# Fitting a helical minibinder to a bacterial CoA-binding protein

This site asks a binder to cover aromatic and aliphatic side chains spread across helices, strands and loops, while accommodating the acidic and basic groups among them. Burying nonpolar surface generally favors association, but burying a charge without a partner is costly. The target is a bacterial CoA-binding protein, and the binder is a helical minibinder of 92 residues.

Target: MGGSRPVWRPVVRVMVIGASSDRAKFGNKAVRAYAALGHEVVPINPKGGRIEGVPVVGSIGEAEGPFDLASLYLPAEPGLEAVRALAERGDVAELWLNPGADDPRVVEAAEQVGLRVVQACSIMAVGPMPSDG

Starting binder: DDESYEEVVMKSMAQLLLAHFLVRQGPPTEDVRRALWEFVERLKRAYEKYKKKGREKQAEEAAKLLRIAFAFLYKNLKDEDAKEEYEEMFAQ

In silico complex, binder last:
């Protein structure tokens, strides 16, 4: 193979809220997944430090923007706190709610503050293959 | 490298959500198509491995993810090969 070929594609900048250093947790797997797919990942965890070699920011408010989206891996109560912090920033327009983070209270709170909410389960719900047309 | 089932699922969810996000930003690019096909090929290998080993639940989930990926490629990127592969693998 003669030299490396440039990889050119839109790089998405993702805030991962509820990131974890524990490789068994989805907040860790998410950091690894987005990074492996070639995107910019900013993990949020009050403990700071590094997760899978990626520098961690201690709070949503401290993360240097702008972001294309935020992806949430927290249960409902801290999820509601995350929604409030995102609303205070104002520069994150889209919030992805993963399984375990998609409590209806969090959905409603996010929509009330003007975030575009994407629930992972709705993307994963598949109807029949579309017909030609 | 032997990815765990949970890692396969998490990468699948991330890739599909990113693809869905990117097509909303503007006309889909060839880079999005290529990334999705690379992902589909990895997922097909996982699906065949689970089937061969009798891992029925894992094979069913991989198949569900493949159906989502093929439908996305056809609906959003007009990828006729994706429709054809979908029918070959699942229309029985």
């Amino acid at each position: 193979m003669g030299g490396s070929r440039p990889v050119w594609r839109p790089v998405v900048r993702v805030m991962v809220i509820g990131a974890s250093s524990d490789r068994a947790k989805f907040g860790n797997k998410a950091v690894r997944a987005y990074a492996a797919l070639g995107h910019e990942v900013v993990p949020i965890n009050p403990k700071g430090g590094r997760i899978e070699g990626v520098p961690v920011v201690g709070s949503i408010g401290e993360a240097e923007g702008p972001f294309d989206l935020a992806s949430l891996y927290l249960p409902a109560e801290p999820g509601l706190e995350a929604v409030r912090a995102l609303a205070e920033r104002g520069d994150v327009a889209e919030l992805w709610l993963n399984p375990g983070a998609d409590d209806p209270r969090v959905v409603e709170a996010a929509e009330q503050v003007g975030l575009r909410v994407v629930q992972a389960c709705s993307i994963m719900a598949v109807g029949p293959m579309p017909s030609d047309g | 490298d032997d990815e765990s089932y949970e890692e396969v699922v998490m990468k699948s969810m991330a890739q599909l959500l990113l693809a869905h996000f990117l097509v909303r930003q503007g006309p889909p690019t060839e880079d999005v198509r290529r990334a999705l096909w690379e992902f589909v090929e990895r997922l097909k290998r996982a699906y065949e491995k689970y089937k061969k080993k009798g891992r029925e639940k894992q094979a069913e989930e991989a198949a569900k993810l493949l159906r989502i990926a093929f439908a996305f490629l056809y609906k959003n990127l007009k990828d006729e090969d994706a429709k054809e592969e979908y029918e070959e693998m699942f229309a029985q």

The binder's helix 1 lies across the site, with smaller contributions from helices 2, 3 and 4. Each mutant is made from the best design so far, the incumbent, and compared with it. All structures and binding changes here are computational predictions, and none has been confirmed by measurement.

## Helix 1 and the loop beyond it

The first mutation, E7W, replaces a binder glutamate that forms a salt bridge with target Arg32. In sum, the prediction is a neutral change. Trp7 packs against target Lys29, Arg32 and Ala33, so the new packing may roughly repay the lost ion pair. Glu7 stays.

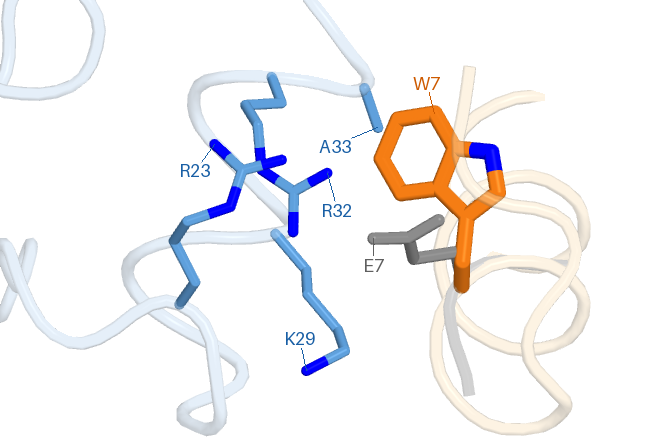
E7W beside target Arg23, Lys29, Arg32 and Ala33, with the old side chain gray, the new one orange and the target's residues blue. The close-ups each come from a single predicted structure, whose polar contacts are dashed; only those that persist from model to model count as bonds in the text.

P27A alters the binder loop after helix 1, where the proline makes no steady contact with the target. Set against the incumbent, the mutant is predicted to be better, and it takes over. Ala27 makes no steady contact either, so the contacts do not explain the gain. Releasing proline's backbone constraint may help the loop settle, but that is conjecture.

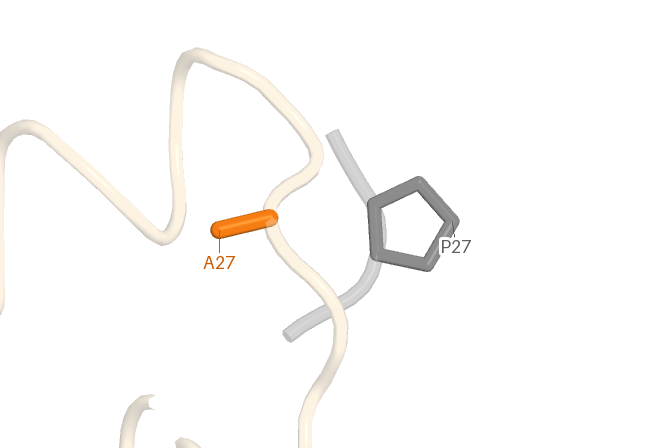
P27A, with the old binder laid onto the new pose and no target residue close enough to be drawn.

## The strand surface around target Trp96

F21K puts a lysine in place of binder Phe21, which packs against target Val12, Asp68, Leu69, Glu94 and Trp96. In the model, this greatly destabilizes the complex. Lys21 forms a salt bridge with Glu94 and a hydrogen bond to the Asp68 backbone, but leaves Val12, Leu69 and Trp96. Binder Leu18 also loses target Tyr34. Apparently, pairing with the acidic edge cannot compensate for uncovering the nonpolar surface beside it.

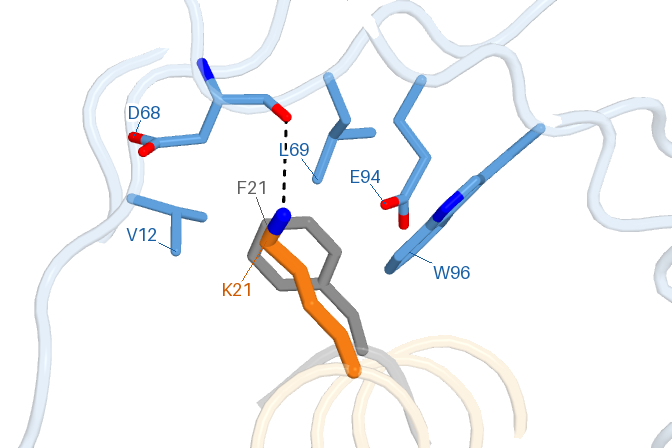
F21K among target Val12, Asp68, Leu69, Glu94 and Trp96.

F21Y adds a hydroxyl to the same ring, with the same target neighbors at stake. Predicted binding comes out about equal to the incumbent's. Tyr21 preserves the phenylalanine's packing and adds a hydrogen bond to the backbone of target Asp68. That bond may only repay the cost of taking the hydroxyl out of water. Phe21 is retained.

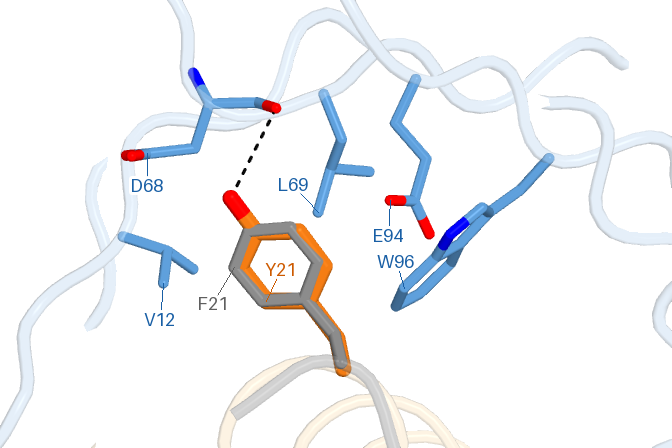
F21Y with target Val12, Asp68, Leu69, Glu94 and Trp96.

F21N exchanges that ring and its packing for a short, neutral amide. Versus the incumbent, the mutant is expected to bind far worse. Asn21 touches target Leu69 and hydrogen-bonds to Glu94, but reaches neither Val12 nor Trp96. Since an uncharged replacement also fares badly, the common problem is probably the loss of the broad aromatic face.

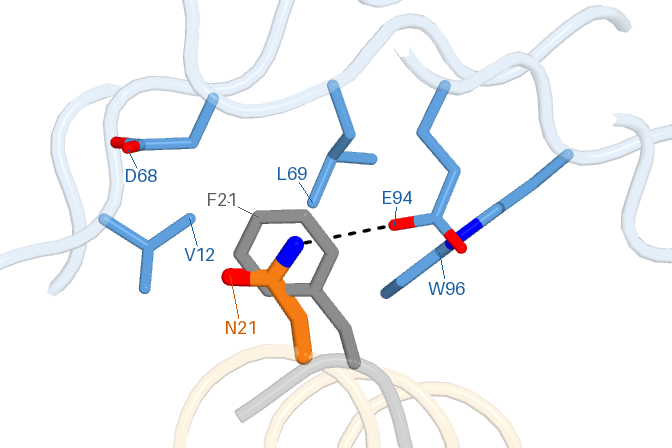
F21N in the site formed by target Val12, Asp68, Leu69, Glu94 and Trp96.

The next mutant combines M13L, L17F and F21E. Binder Met13 rests on target Met124, Leu17 on Trp96, Ala120 and Ile123, and Phe21 on the strand surface. Together, the mutations are predicted to be highly detrimental. Leu13 keeps Met124, and Phe17 keeps its neighbors while adding Val118. Glu21 still touches Leu69 and Trp96, but brings a negative charge close to Asp68 and Glu94. Elsewhere, target Ile123 loses binder His20 and gains Leu16. Repulsion and loss of the ring make F21E the likeliest culprit, though this mutant cannot separate the effects.

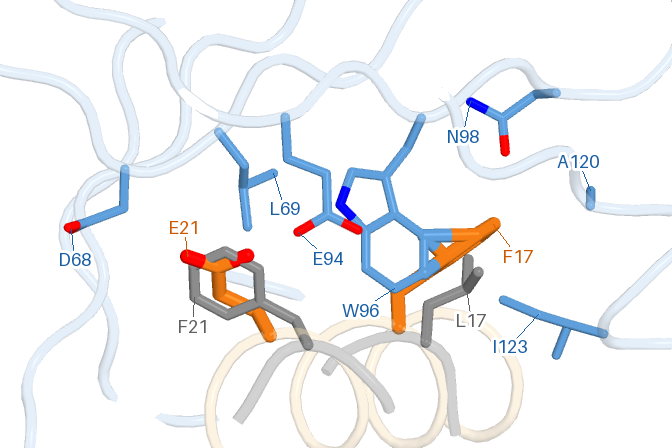
L17F and F21E near target Asp68, Leu69, Glu94, Trp96, Ala120 and Ile123.

L17M changes only the binder leucine lying against target Trp96, Ala120 and Ile123. The computed result is a neutral change. Met17 holds those contacts and extends to Val118, suggesting that this patch accepts nonpolar side chains of somewhat different shapes. The incumbent keeps its leucine.

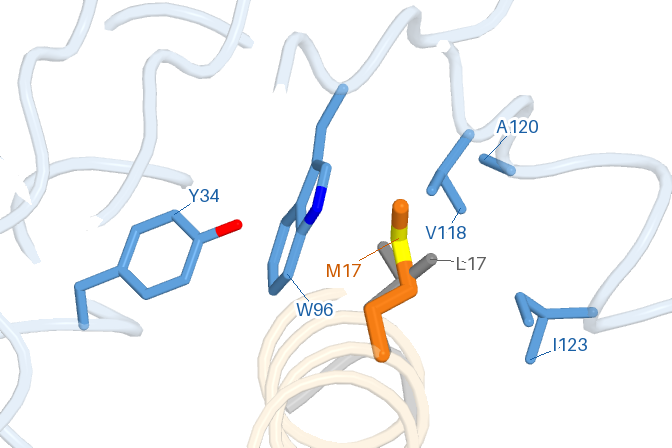
L17M beside target Tyr34, Trp96, Val118, Ala120 and Ile123.

L17N offers the same patch a side chain of similar shape to leucine, but polar. The prediction puts this mutant below the incumbent. Asn17 still touches target Trp96 and Ile123, but loses Ala120 and gains no hydrogen bond to the target. An amide in these greasy surroundings probably gives up its water for little return.

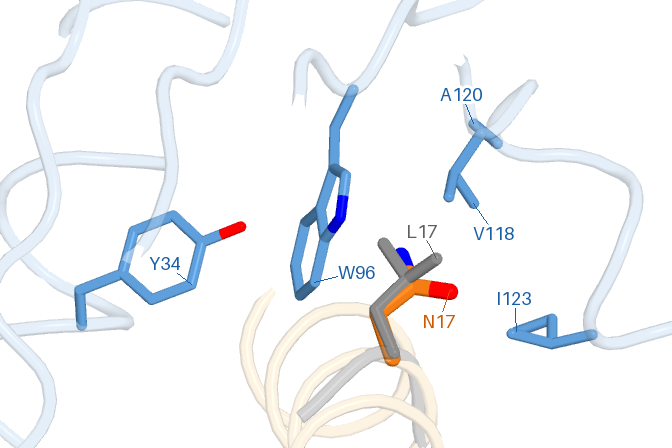
L17N with target Tyr34, Trp96, Val118, Ala120 and Ile123.

## The target's helical flank and methionines

E6D shortens a binder glutamate that only grazes target Lys29. The modelled stability of the complex is essentially unchanged. Asp6 packs against Lys29 without forming a salt bridge, so the mutation seems to exchange one modest edge contact for another. It is not carried forward.

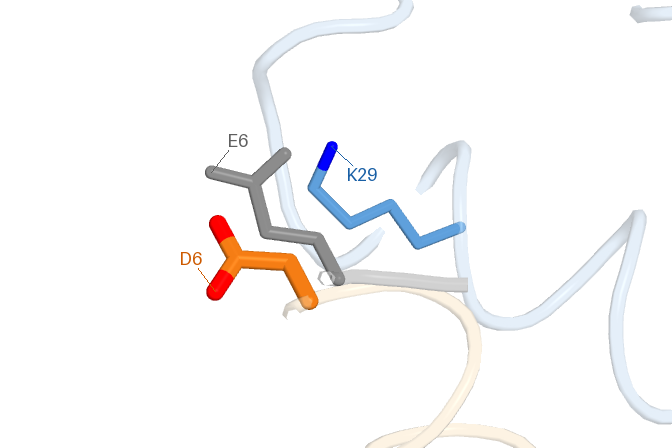
E6D next to target Lys29.

A14F puts a ring where the binder's small Ala14 meets target Tyr34. With it, computed binding is about as strong as the incumbent's. Phe14 spreads over target Lys29, Ala30, Ala33 and Tyr34. Binder Leu17 gains target Met124, while Leu18 loses Trp96. There is evidently room for the ring, but rearranged packing nearby may cancel its benefit. Ala14 remains.

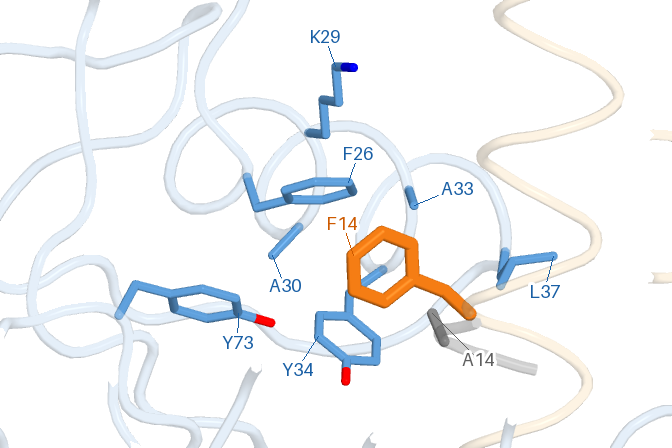
A14F among target Phe26, Lys29, Ala30, Ala33, Tyr34 and Leu37.

Y86F removes the hydroxyl from a tyrosine in binder helix 4 that packs on target Met129. The mutant is predicted to bind about as well as the incumbent. Phe86 makes the same contact, which suggests that the hydroxyl contributes little. Tyr86 stays.

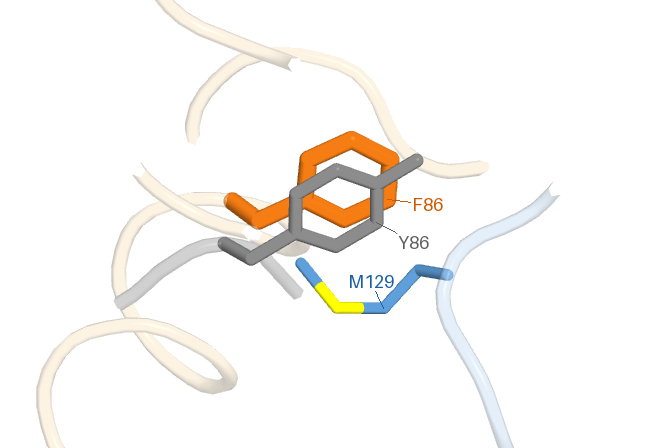
Y86F beside target Met129.

L16I, L18A and E38D come as a set. Binder Leu16 touches target Met124, and Leu18 sits among Val12, Tyr34, His39 and Trp96. In binder helix 2, Glu38 forms a salt bridge with target Arg9. The set is predicted to be detrimental to binding. Ile16 merely brushes Ile123, Ala18 retains only Val12, and Asp38 has no steady partner. Binder Phe21 also slips off Trp96, though it picks up Ala93. A cavity at position 18 is a plausible cause, but all three positions lose contacts and may share the blame.

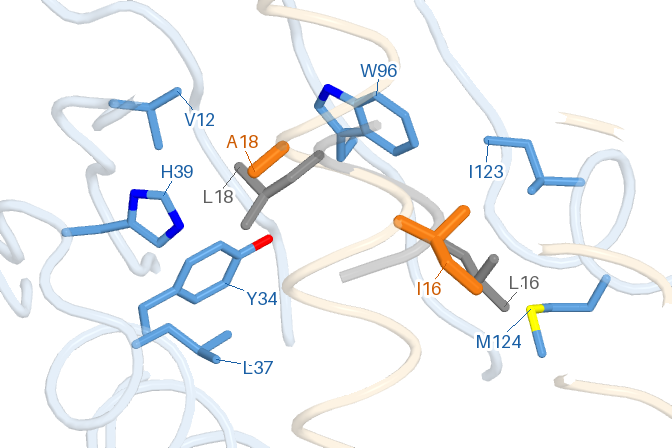
L18A and L16I with target Val12, Tyr34, His39, Trp96, Ile123 and Met124.

I68L moves the branch point of a side chain in binder helix 3 that packs on target Met124. This amounts to a neutral change in the prediction. Leu68 also packs on Met124, so the contact appears insensitive to the exact aliphatic shape. The incumbent is unchanged.

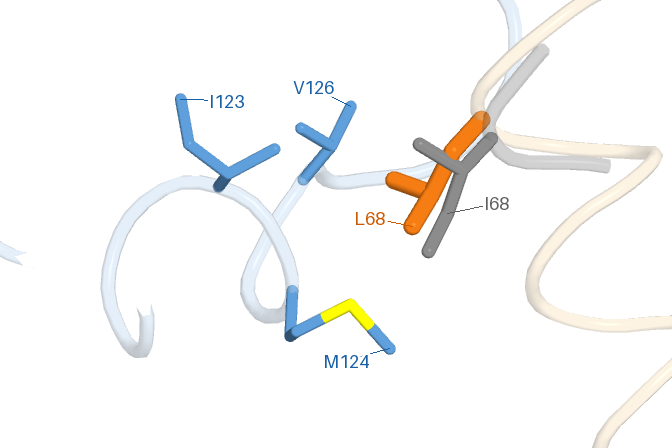
I68L near target Ile123, Met124 and Val126.

## The target's terminal loops

L22W enlarges a residue late in binder helix 1 that makes only glancing contact with target Pro10 and Val12. The mutant is computed to be better than the incumbent and replaces it. Trp22 packs against target Trp8 and His39, and binder Arg24 gains a backbone hydrogen bond with target Arg5. Binder Met13 loses Met124 and Phe21 loses Leu69. The indole probably more than covers those losses by reaching aromatic surface that leucine left unused.

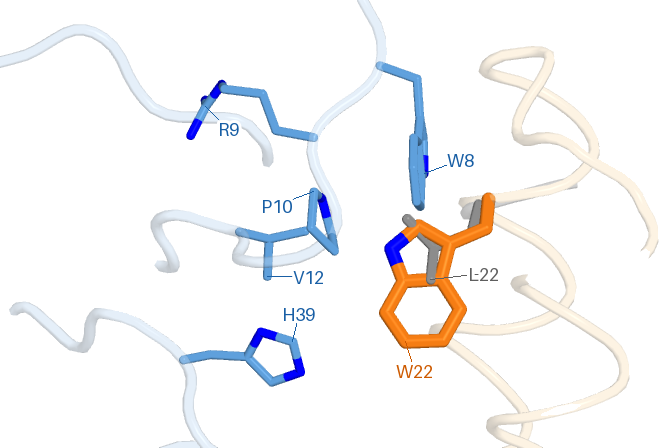
L22W beside target Trp8, Arg9, Pro10, Val12 and His39.

The next mutant carries E7D, M10I and K75Y. In the incumbent, Glu7 pairs with target Arg23 and Arg32, Met10 packs on Lys29, Ala30, Ala33 and Tyr73, and Lys75 has no steady contact. The combination is predicted to destabilize the complex. Asp7 keeps only Arg32, Ile10 keeps only Lys29 and Ala33, and the hydrogen bond to target Arg5 disappears. Tyr75 does gain packing on Pro130 and a hydrogen bond to the Pro128 backbone. Shorter reach from helix 1 may outweigh that gain, although no mutation is tested alone.

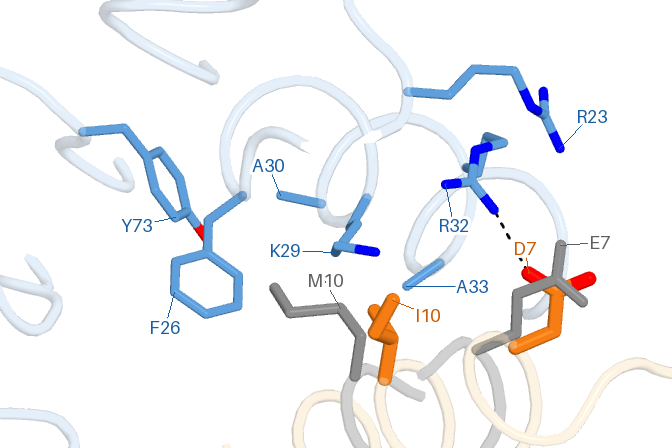
M10I and E7D near target Arg23, Lys29, Ala30, Arg32, Ala33 and Tyr73.

P28M, D31Q and Y86E touch both terminal loops of the target: binder Pro28 and Asp31 pack on Trp8, and Tyr86 on Met129. With these mutations, predicted binding is far weaker than the incumbent's. Met28 moves to Pro10, Gln31 stays on Trp8, and Glu86 makes no steady contact. Binder Ala27 loses a contact it had acquired with Trp8, and the links to target Arg5 and Arg23 also go. Loosening both loop contacts could explain the drop, but the individual shares are unknown.

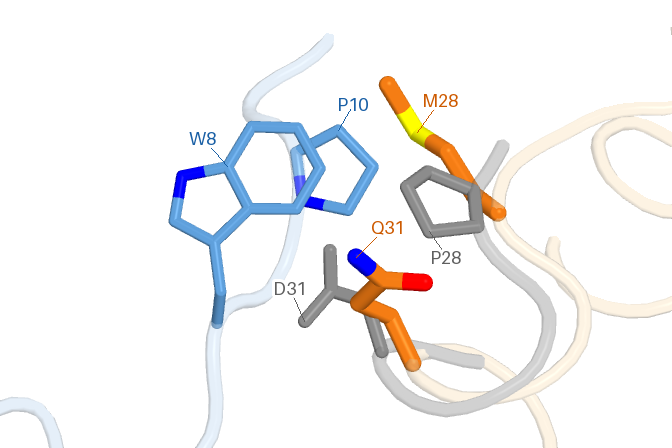
D31Q and P28M beside target Trp8 and Pro10.

L65F replaces a leucine in binder helix 3 that rests on target Met124. Relative to the incumbent, the mutant is expected to bind about equally well. Phe65 touches the same methionine, and the hydrogen bond to target Arg5 is absent. The larger ring finds no new partner, which may be why it brings no advantage. Leu65 is kept.

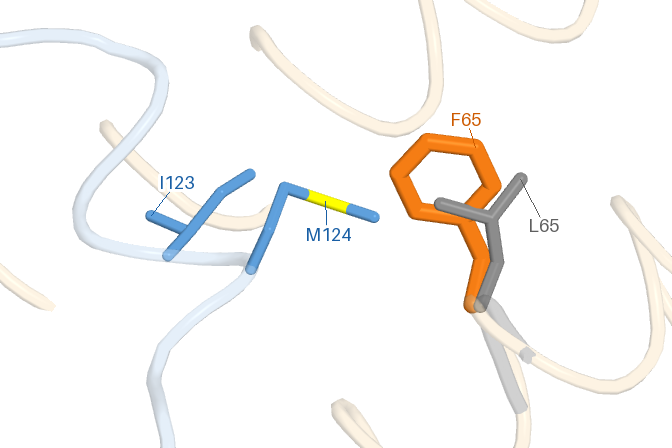
L65F with target Ile123 and Met124.

Another mutant joins D31F, E61Y and I68K. Binder Asp31 lies against target Trp8, Glu61 in helix 3 has no steady contact, and Ile68 packs on Met124 and Val126. The combination is predicted to benefit binding and becomes the incumbent. Phe31 covers Trp8 and Pro10. Tyr61 lies along Ala125, Pro128, Met129 and Pro130 and hydrogen-bonds to the Gly127 backbone. Lys68 packs on Ile123 and Met124, presumably through its aliphatic stem.

The pose also shifts. Binder Tyr5 reaches target Pro130, and Glu6 gains Met129 and a salt bridge with Arg32, while Glu7 loses its salt bridges and Met10 leaves Ala30. Aromatic packing on both loops is an attractive explanation, but the credit belongs to the set as a whole.

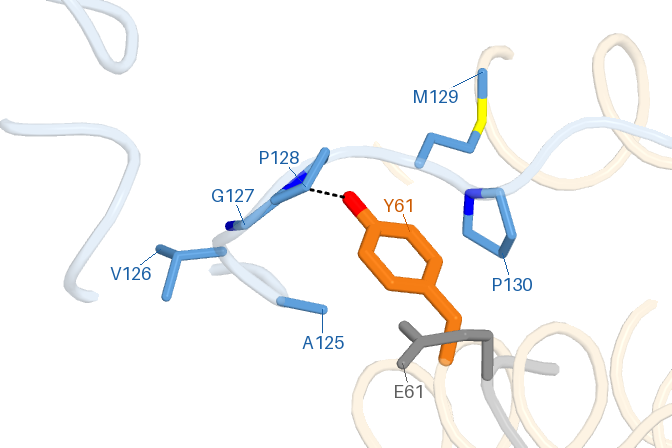
E61Y along target Ala125, Val126, Gly127, Pro128, Met129 and Pro130.

## The assembled interface

The best design carries P27A, L22W, D31F, E61Y and I68K. It is predicted to bind far better than the starting binder, and its interface is modelled with confidence.

Final binder: DDESYEEVVMKSMAQLLLAHFWVRQGAPTEFVRRALWEFVERLKRAYEKYKKKGREKQAEYAAKLLRKAFAFLYKNLKDEDAKEEYEEMFAQ

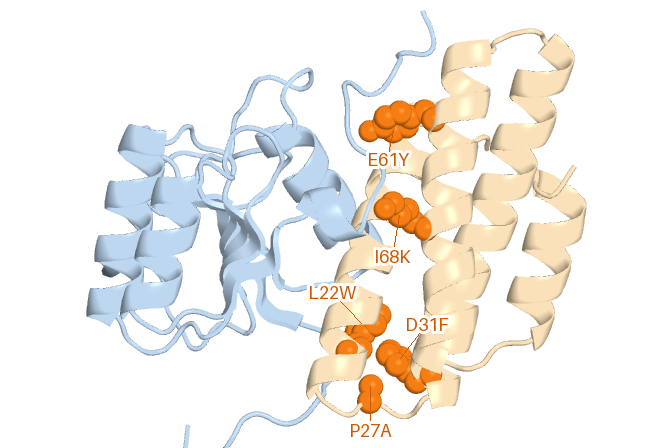
The whole final complex, with the target pale blue, the binder pale orange and the side chains that differ from the start as orange spheres.

The predictions favor a nonpolar core along binder helix 1. Position 21 needs an aromatic ring, phenylalanine or tyrosine, over target Val12, Leu69 and Trp96. Position 17 suits leucine or methionine against Trp96, Ala120 and Ile123. Leu18 and Met10 look worth preserving, although both were changed only in combination.

Around that core, the models favor tryptophan at binder position 22, near target His39 and the N-terminal loop, and alanine at 27 for reasons that remain unclear. They also favor Phe31, Tyr61 and Lys68 as a group, with rings against the target's proline-containing loops. Extra bulk at positions 7, 14 and 65 brings no predicted gain, and conservative swaps at 6, 68 and 86 make little difference.

What the predictions most clearly disfavor is a polar or charged replacement in the core: asparagine at 17, or lysine, asparagine and probably glutamate at 21. Even where such a side chain finds a hydrogen bond or salt bridge, the modelled complex fares better with the nonpolar surface around target Trp96 kept covered.